Side-chain replacements in a minibinder against a DUF4440 domain-containing protein

A valine, flanked by a proline and an arginine near the end of the target chain, offers a nonpolar handle on a loop. The target is a DUF4440 domain-containing protein from Cytophagales, possibly one domain of it, and the minibinder has 76 residues. All structures and outcomes here are computed, not measured.

Target sequence: MKPLLCMVLVGAALASASCTKTEKKEEAVNVQTLNQQFVGAWNSKNAIQLDTLFADDVHYIQGEAHYQGRSEVSNRWVRETMGTIANLRLSPVSTGADTQLAYEAGTFSVDVLPANPALPMGEGAGNFTLIWKKNPKGVWKLSYAQLEGLPVRARTR

Starting binder: SDEELEEEAADLAMELQRQLQARGHNVNIQFWLVDDPDSPERMYVIYINVDGKRFSEKLNARELIRFLREELAKLQ

Here is the predicted structure of the unmutated complex.
């Protein structure tokens, strides 16, 4: 009478296998790819490409400034800034995504281009937050951007 | 000391940026030390972008502080 013990243990193990299927295979968005498109448009000085990434109701915040809507964000932020910096680099410290919302936040740096090109470049640095939302057509658009410079201080160059 | 002057310039630059931003301007103000072997004192580039109009100039620390104070005074 030896075979009866093996069957009891096998049945118990099979009952627990079904609880692991809840969250997988959600549509994956790679927020790094989204942010690379944003950085690429900036560094190539392609304001038209950058405008295509903005949601219709995009928000930009920097200090006391708040621009909203693609037209205002493009005219007041992008076109007034894009030609004045180079080599935008993002260093994320926090990232997240689901099927409707994605974000990265962290630190950034840029080269600052003086009005007189004979003067040496400076370095700008600060903190960023970029938030992407999927629009009704299923296209990911930048809905919120915030780049805040660190406190002004003397920098060695 | 040079460090004390640099801290004063940084405080003035931050305040100027804050006040211009509060008035609705798109503002970026920075300054940085530059190598100038012909100068006996430290030299800096002041960088100002207001609404896409850029200004930059090479100044010593006292000139930098005077410039920033004068710009702040214009907003009073």
């Amino acid at each position: 009478m030896k075979p009866l013990l093996c069957m009891v243990l096998v049945g118990a193990a099979l009952a627990s296998a079904s609880c692991t299927k809840t969250e997988k295979k959600e549509e994956a968005v790679n927020v790094q790819t989204l942010n690379q498109q944003f950085v690429g448009a900036w560094n190539s000085k392609n304001a038209i490409q950058l405008d295509t990434l903005f949601a219709d109701d995009v928000h930009y915040i920097q200090g006391e400034a708040h621009y909203q809507g693609r037209s205002e964000v493009s005219n007041r932020w992008v076109r007034e800034t894009m030609g004045t910096i180079a080599n935008l680099r993002l260093s994320p410290v926090s990232t997240g995504a689901d099927t409707q919302l994605a974000y990265e936040a962290g630190t950034f740096s840029v080269d600052v281009l003086p009005a007189n090109p004979a003067l040496p470049m400076g370095e700008g640095a600060g903190n960023f937050t970029l938030i992407w939302k999927k629009n009704p057509k299923g296209v990911w658009k930048l809905s919120y951007a915030q780049l805040e410079g660190l406190p002004v201080r003397a920098r060695t160059r | 000391s040079d460090e004390e002057l640099e801290e004063e310039a940084a405080d003035l630059a931050m305040e100027l940026q804050r006040q211009l931003q509060a008035r609705g301007h798109n503002v970026n103000i920075q300054f940085w030390l530059v190598d100038d072997p012909d100068s006996p004192e430290r030299m800096y580039v002041i960088y100002i972008n207001v609404d896409g109009k850029r200004f930059s100039e090479k100044l010593n620390a006292r000139e930098l502080i005077r410039f920033l104070r004068e710009e702040l005074a214009k907003l009073q």

That valine is target V152, which initially meets binder A13, M14 and F31. Binder residues named here have numbers below 60, and target residues 60 or above. Each step is compared with the parent sequence, the best design up to that point.

The first step combines R18→Q, N26→G and Q30→W, and the modelled interface improves. On the first strand, Q30 only grazes the target, whereas W30 packs against F108, V110, V112, G124 and G149 and hydrogen-bonds to the A125 and L150 backbone. Loop residue G26 trades bonds with R76 and E80 for a backbone bond to Y67, and Q18 has no steady contact. Covering a nonpolar patch with an indole plausibly helps, but the pose also shifts and no replacement is isolated. All three are carried forward.

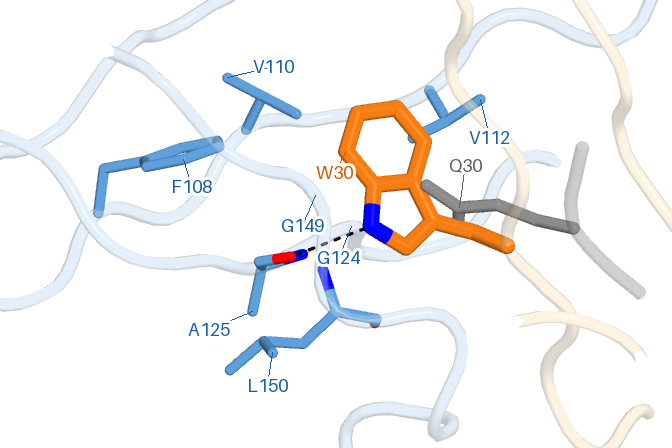
Q30→W beside target F108, V110, V112 and G124, with the old side chain gray, the new one orange and target residues blue. Here and below, any dashes link polar atoms that lie close in one sampled model; a bond that most other predictions lack is treated as absent in the text.

With Q17→K and E57→D, the modelled interface is essentially unchanged. Helix position 17 exchanges a hydrogen bond to the G149 backbone for one to Q62, apparently an even trade, and either acid at 57 only brushes L119. The parent sequence stays.

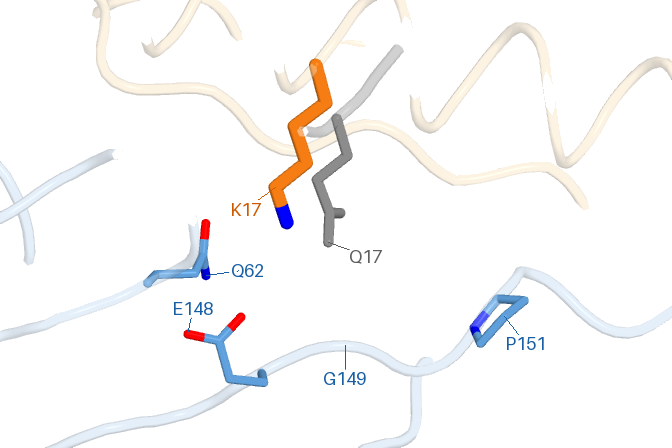
Q17→K with target Q62, E148 and G149.

V45→K with Y47→N brings a large predicted loss and is discarded. In the parent sequence, these second-strand residues cover target L119, P120, V112 and P114, and Y47 hydrogen-bonds to T84. The variant cannot be placed with confidence, so its contacts are unknown, but charged and small polar side chains probably suit this nonpolar surface poorly.

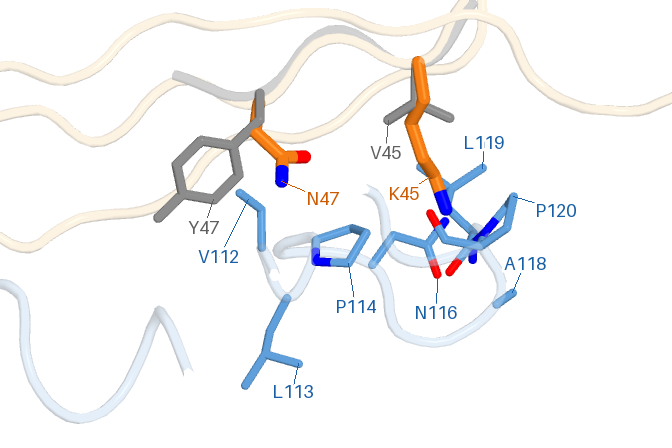
V45→K and Y47→N laid onto the earlier pose, near target V112, P114, L119 and P120.

Q17→A and V27→A are computed to be unfavorable and are dropped. A27 keeps its backbone bond to target Q62, but A17 cannot replace the glutamine's bond to G149. W30 also loses contact with F108, A125 and G149, suggesting an effect beyond the shortened side chains.

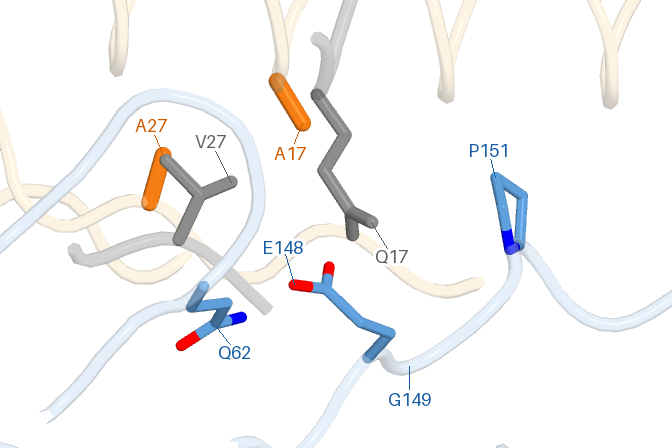
Q17→A and V27→A with target Q62 and G149.

After N49→S and F55→I, the modelled interface deteriorates, and neither is kept. Strand residue N49 lies at the fringe of target E80, T81 and T84, while serine makes no steady contact. Position 55 skims A115 either way. Such small changes do not explain the loss well.

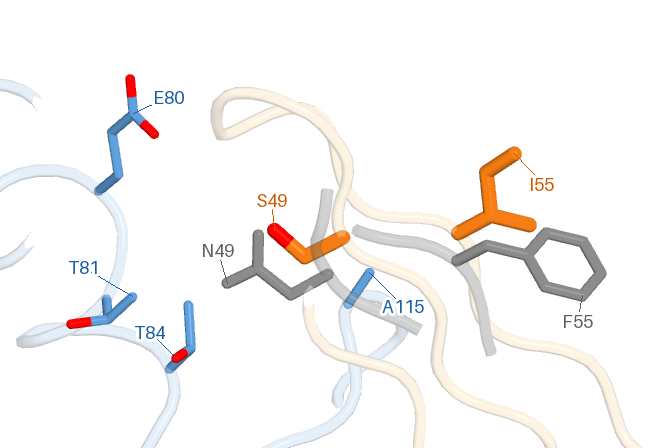
N49→S and F55→I with target E80, T81, T84 and A115.

The next step, W30→I with N49→Y, is computed to be strongly unfavorable and is rejected. Isoleucine only grazes V112, P151 and V152, giving up the indole's broad packing and the backbone bonds. Y49 reaches E80, but the pose shifts. A nonpolar side chain alone may be insufficient at 30, although the tyrosine could share responsibility.

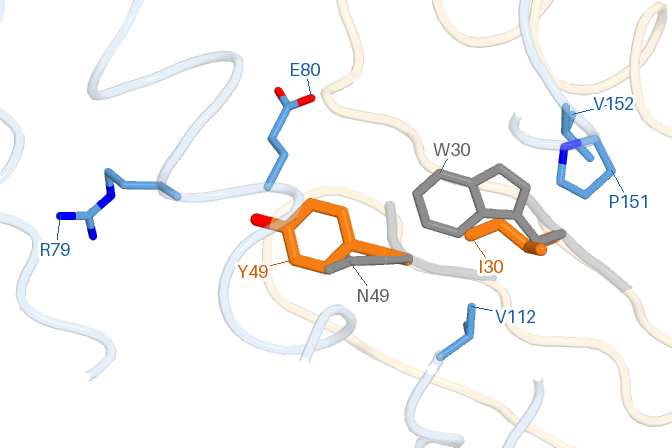
W30→I and N49→Y near target E80, V112 and V152, with the old binder laid onto the new pose.

Q17→E and W32→Y produce a predicted loss, leaving the parent sequence in place. On the first strand, Y32 still covers V112, M121 and G122, but loses P114 and bonds to the backbone of G122 instead of M121. The smaller ring may span this loop less well. E17 switches from G149 to Q62, perhaps at a cost, since target E148 is nearby.

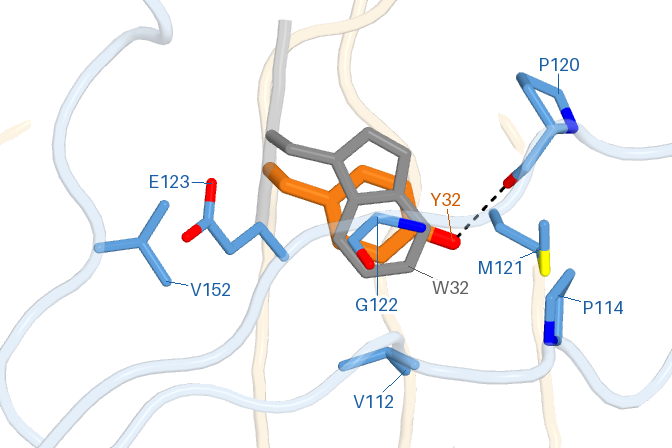
W32→Y with target V112, P114, P120, M121 and G122.

M14→Y with F55→L is computed to be neutral and is not adopted. Helix position 14 packs against target P151 with either side chain, and L55 touches A115 as lightly as phenylalanine does. Both positions appear to have some latitude.

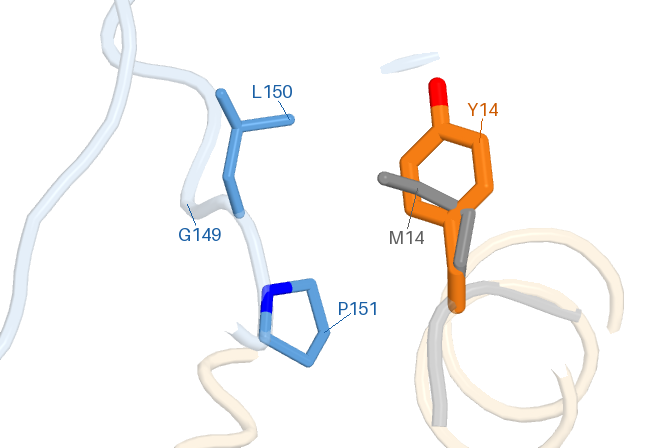
M14→Y beside target P151.

Pairing Q17→K with R54→P gives a predicted gain, and both enter the parent sequence. K17 again bonds to Q62, while binder Q21 gains bonds to the Q62 and E64 backbone. On the third strand, P54 keeps the packing on T84 and A115 but loses arginine's bond to L113. Because K17 gave no gain alongside D57, proline is the likelier contributor, perhaps through its rigidity; the contacts do not settle this.

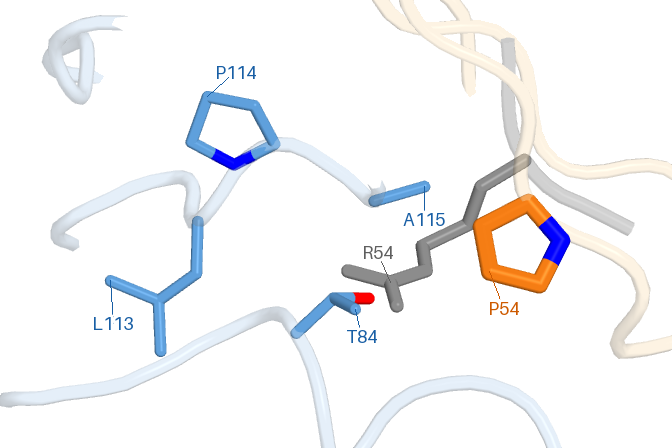
R54→P with target T84, L113 and A115.

The modelled interface improves with Q18→R and E57→D, and both are retained. Restoring arginine to the helix turns a hydrogen bond with target E64 into a salt bridge. Binder E6 also pairs with R153, and A13 and M14 return to V152. D57 remains marginal, so charge pairing is the likelier cause. The starting R18 only grazed E64, which suggests that its value depends on the pose.

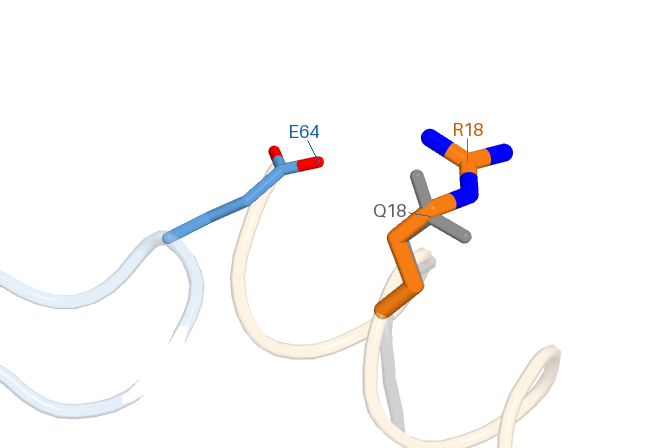
Q18→R beside target E64.

A10→N and N28→L leave the modelled interface about level, and the parent sequence stands. N10 stays at the edge of the V152 loop. L28 gives up a hydrogen bond to Q62 but packs on T81 as well as I85, plausibly a balanced exchange.

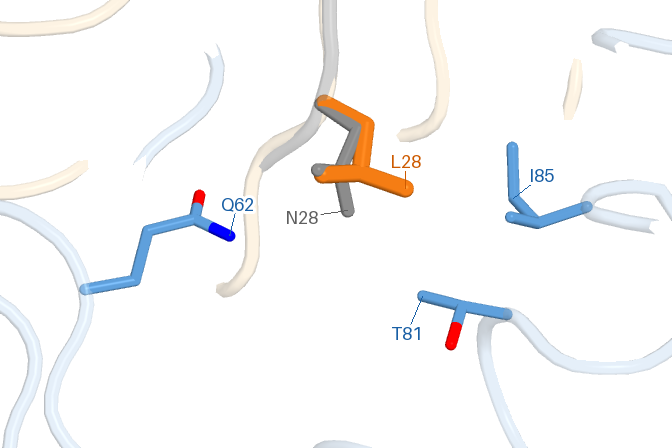
N28→L with target Q62, T81 and I85.

A large predicted loss follows F31→L and G52→K, which are set aside. F31 packs on V152 and R153 and pairs its backbone with V152 and A154; leucine keeps only the V152 packing. Loop residue K52 meets E80, but the E6 salt bridge and the helix contacts with V152 disappear. The ring may hold the target loop in register, though K52 could also contribute.

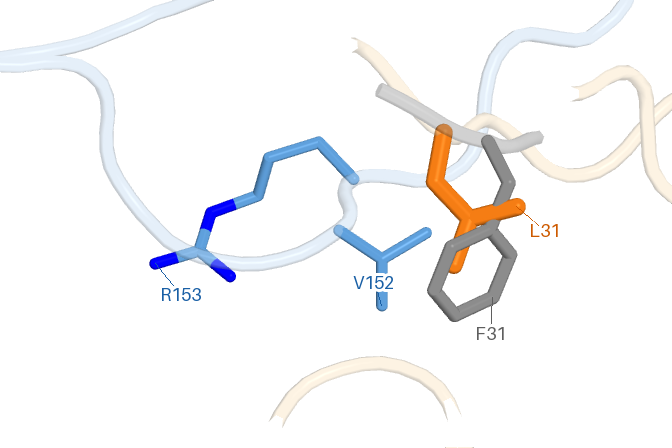
F31→L with target V152 and R153.

With A22→Q, D51→V and G52→A, the modelled interface deteriorates sharply, so none is kept. Valine removes the loop's salt bridge to target R76, along with a like-charge approach to E80. New packing of Q22 on E64 and A52 on E80 does not compensate. The lost bridge may matter, as may the loss of glycine's flexibility, shared with the previous step.

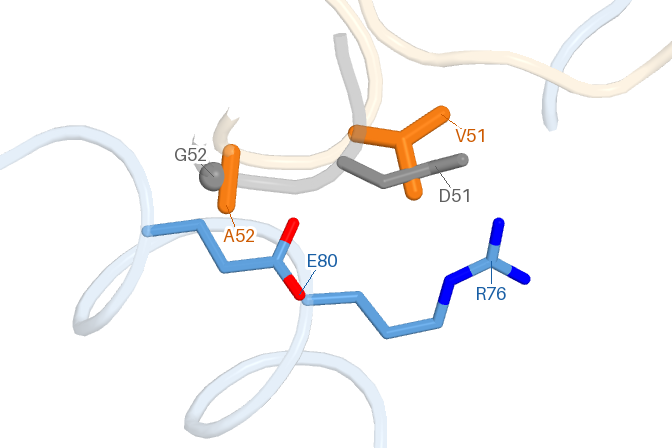
D51→V and G52→A with target R76 and E80.

A13→I, I29→F and W30→Y are together computed to be unfavorable and go no further. Y30 retains I85, V112 and G124 but misses V152 and A154. Neither I13 nor F29 makes steady contact, so all three positions let go of V152, a likely source of the loss.

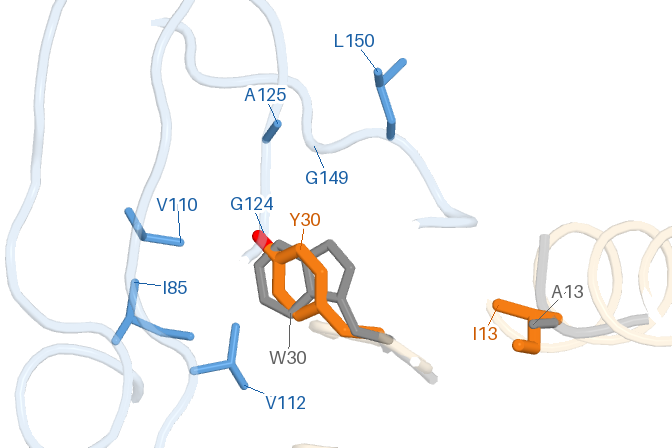
W30→Y and A13→I with target I85, V112 and G124.

R18→L, F31→V and V34→N yield a predicted loss and are discarded. L18 packs on G63 and E64 but cannot form a salt bridge. V31 keeps its packing on V152, yet its backbone pairing moves to P151 and R153, again suggesting that phenylalanine sets the register. Polar N34 largely loses valine's packing on P120.

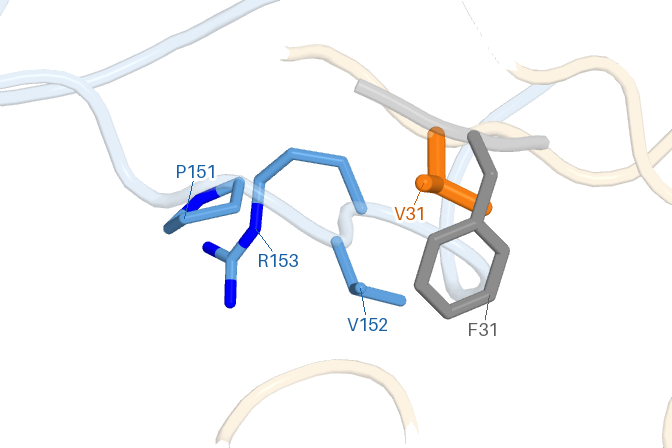
F31→V with target P151, V152 and R153.

V45→Y with D57→M is computed to be highly unfavorable, and the parent sequence is retained. Y45 covers L119 and P120 but loses P114, while M57 gives up only a faint contact with L119. Tyrosine may be too bulky for the space that valine fills.

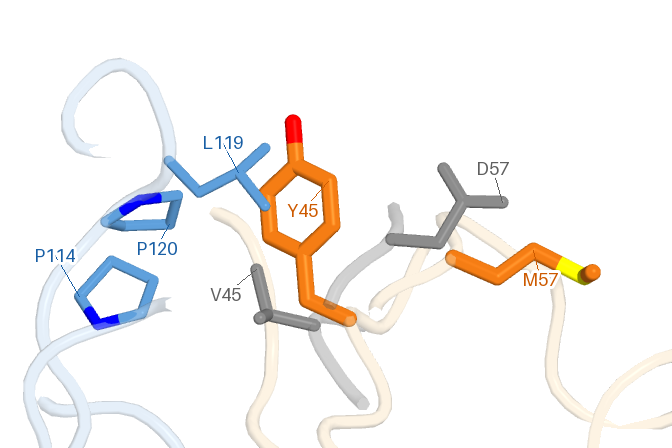
V45→Y and D57→M with target P114, L119 and P120.

The modelled interface deteriorates markedly with R18→K and N49→V, and both are dropped. Lysine keeps the charge but packs on E64 without a salt bridge. Valine cannot supply the hydrogen bond that N49 makes to the E80 backbone in this parent sequence. Both positions may need a particular polar geometry.

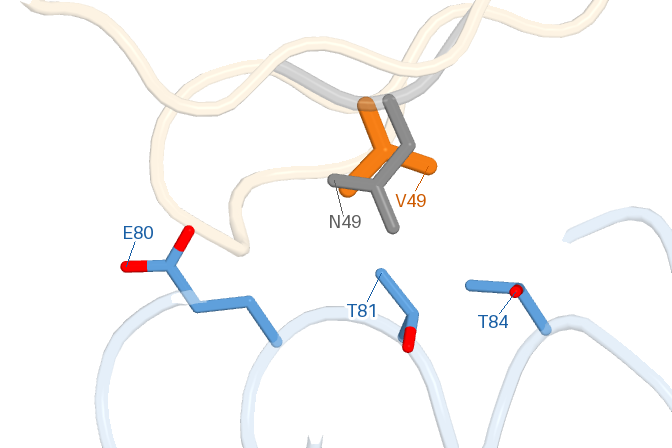
N49→V with target E80, T81 and T84.

R18→K, I29→P and V45→A result in a large predicted loss and are not carried forward. The E64 bridge is again absent, A45 no longer reaches P114, L119 or P120, and the pose shifts. P29 has no steady contact and may distort the first strand. Any of these changes could contribute.

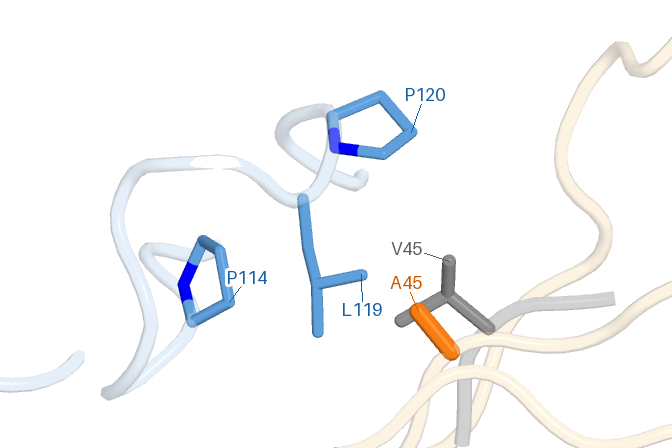
V45→A with target P114, L119 and P120.

G26→L and F55→Y are computed to be unfavorable and are rejected. L26 adds packing on Q62 and Y67, and Y55 still only skims A115. However, the helix moves its contacts from V152 to P151, and E6 loses R153. Added bulk may displace the binder, though the cause is uncertain.

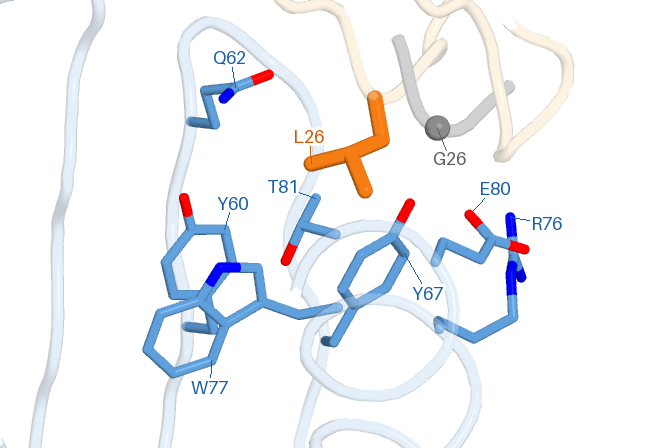
G26→L with target Q62, Y67 and R76.

The best design is the one obtained with Q18→R and E57→D. It differs from the start by Q17→K, N26→G, Q30→W, R54→P and E57→D, a large predicted gain overall, and its interface is modelled with confidence.

Final binder: SDEELEEEAADLAMELKRQLQARGHGVNIWFWLVDDPDSPERMYVIYINVDGKPFSDKLNARELIRFLREELAKLQ

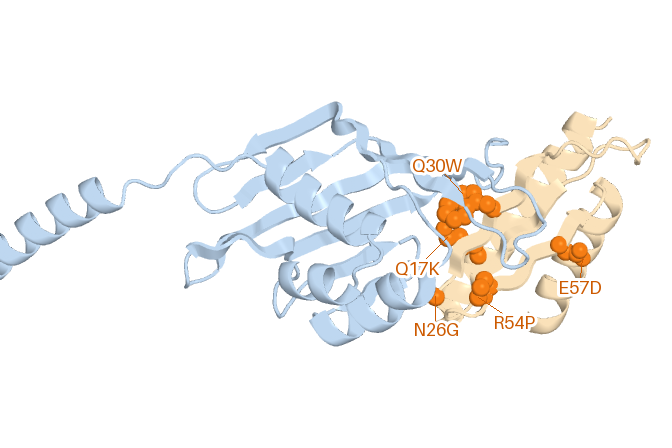
The final complex, with the target pale blue, the binder pale orange and side chains that differ from the start as orange spheres.

The predictions favor large aromatics on the binder's first strand: W30 over target I85, V112, G124 and V152, F31 along V152 and R153, and W32 across V112, P114 and M121. They favor compact, nonpolar V45 against P114, L119 and P120, with Y47 and P54 beside T84, and the helix resting on V152 through A13 and M14.

Around this core, the preferred polar pairings are binder R18 with target E64, E6 with R153, D51 with R76, K17 and Q21 with Q62, and N49 with the E80 backbone. Positions 10, 14 and 28 appear to tolerate some change. Since every step combines replacements, individual preferences remain inferences, but the predictions argue against shrinking the aromatics, changing the size or polarity of V45, replacing N49, removing the salt bridges, or adding side chains at G26 and G52.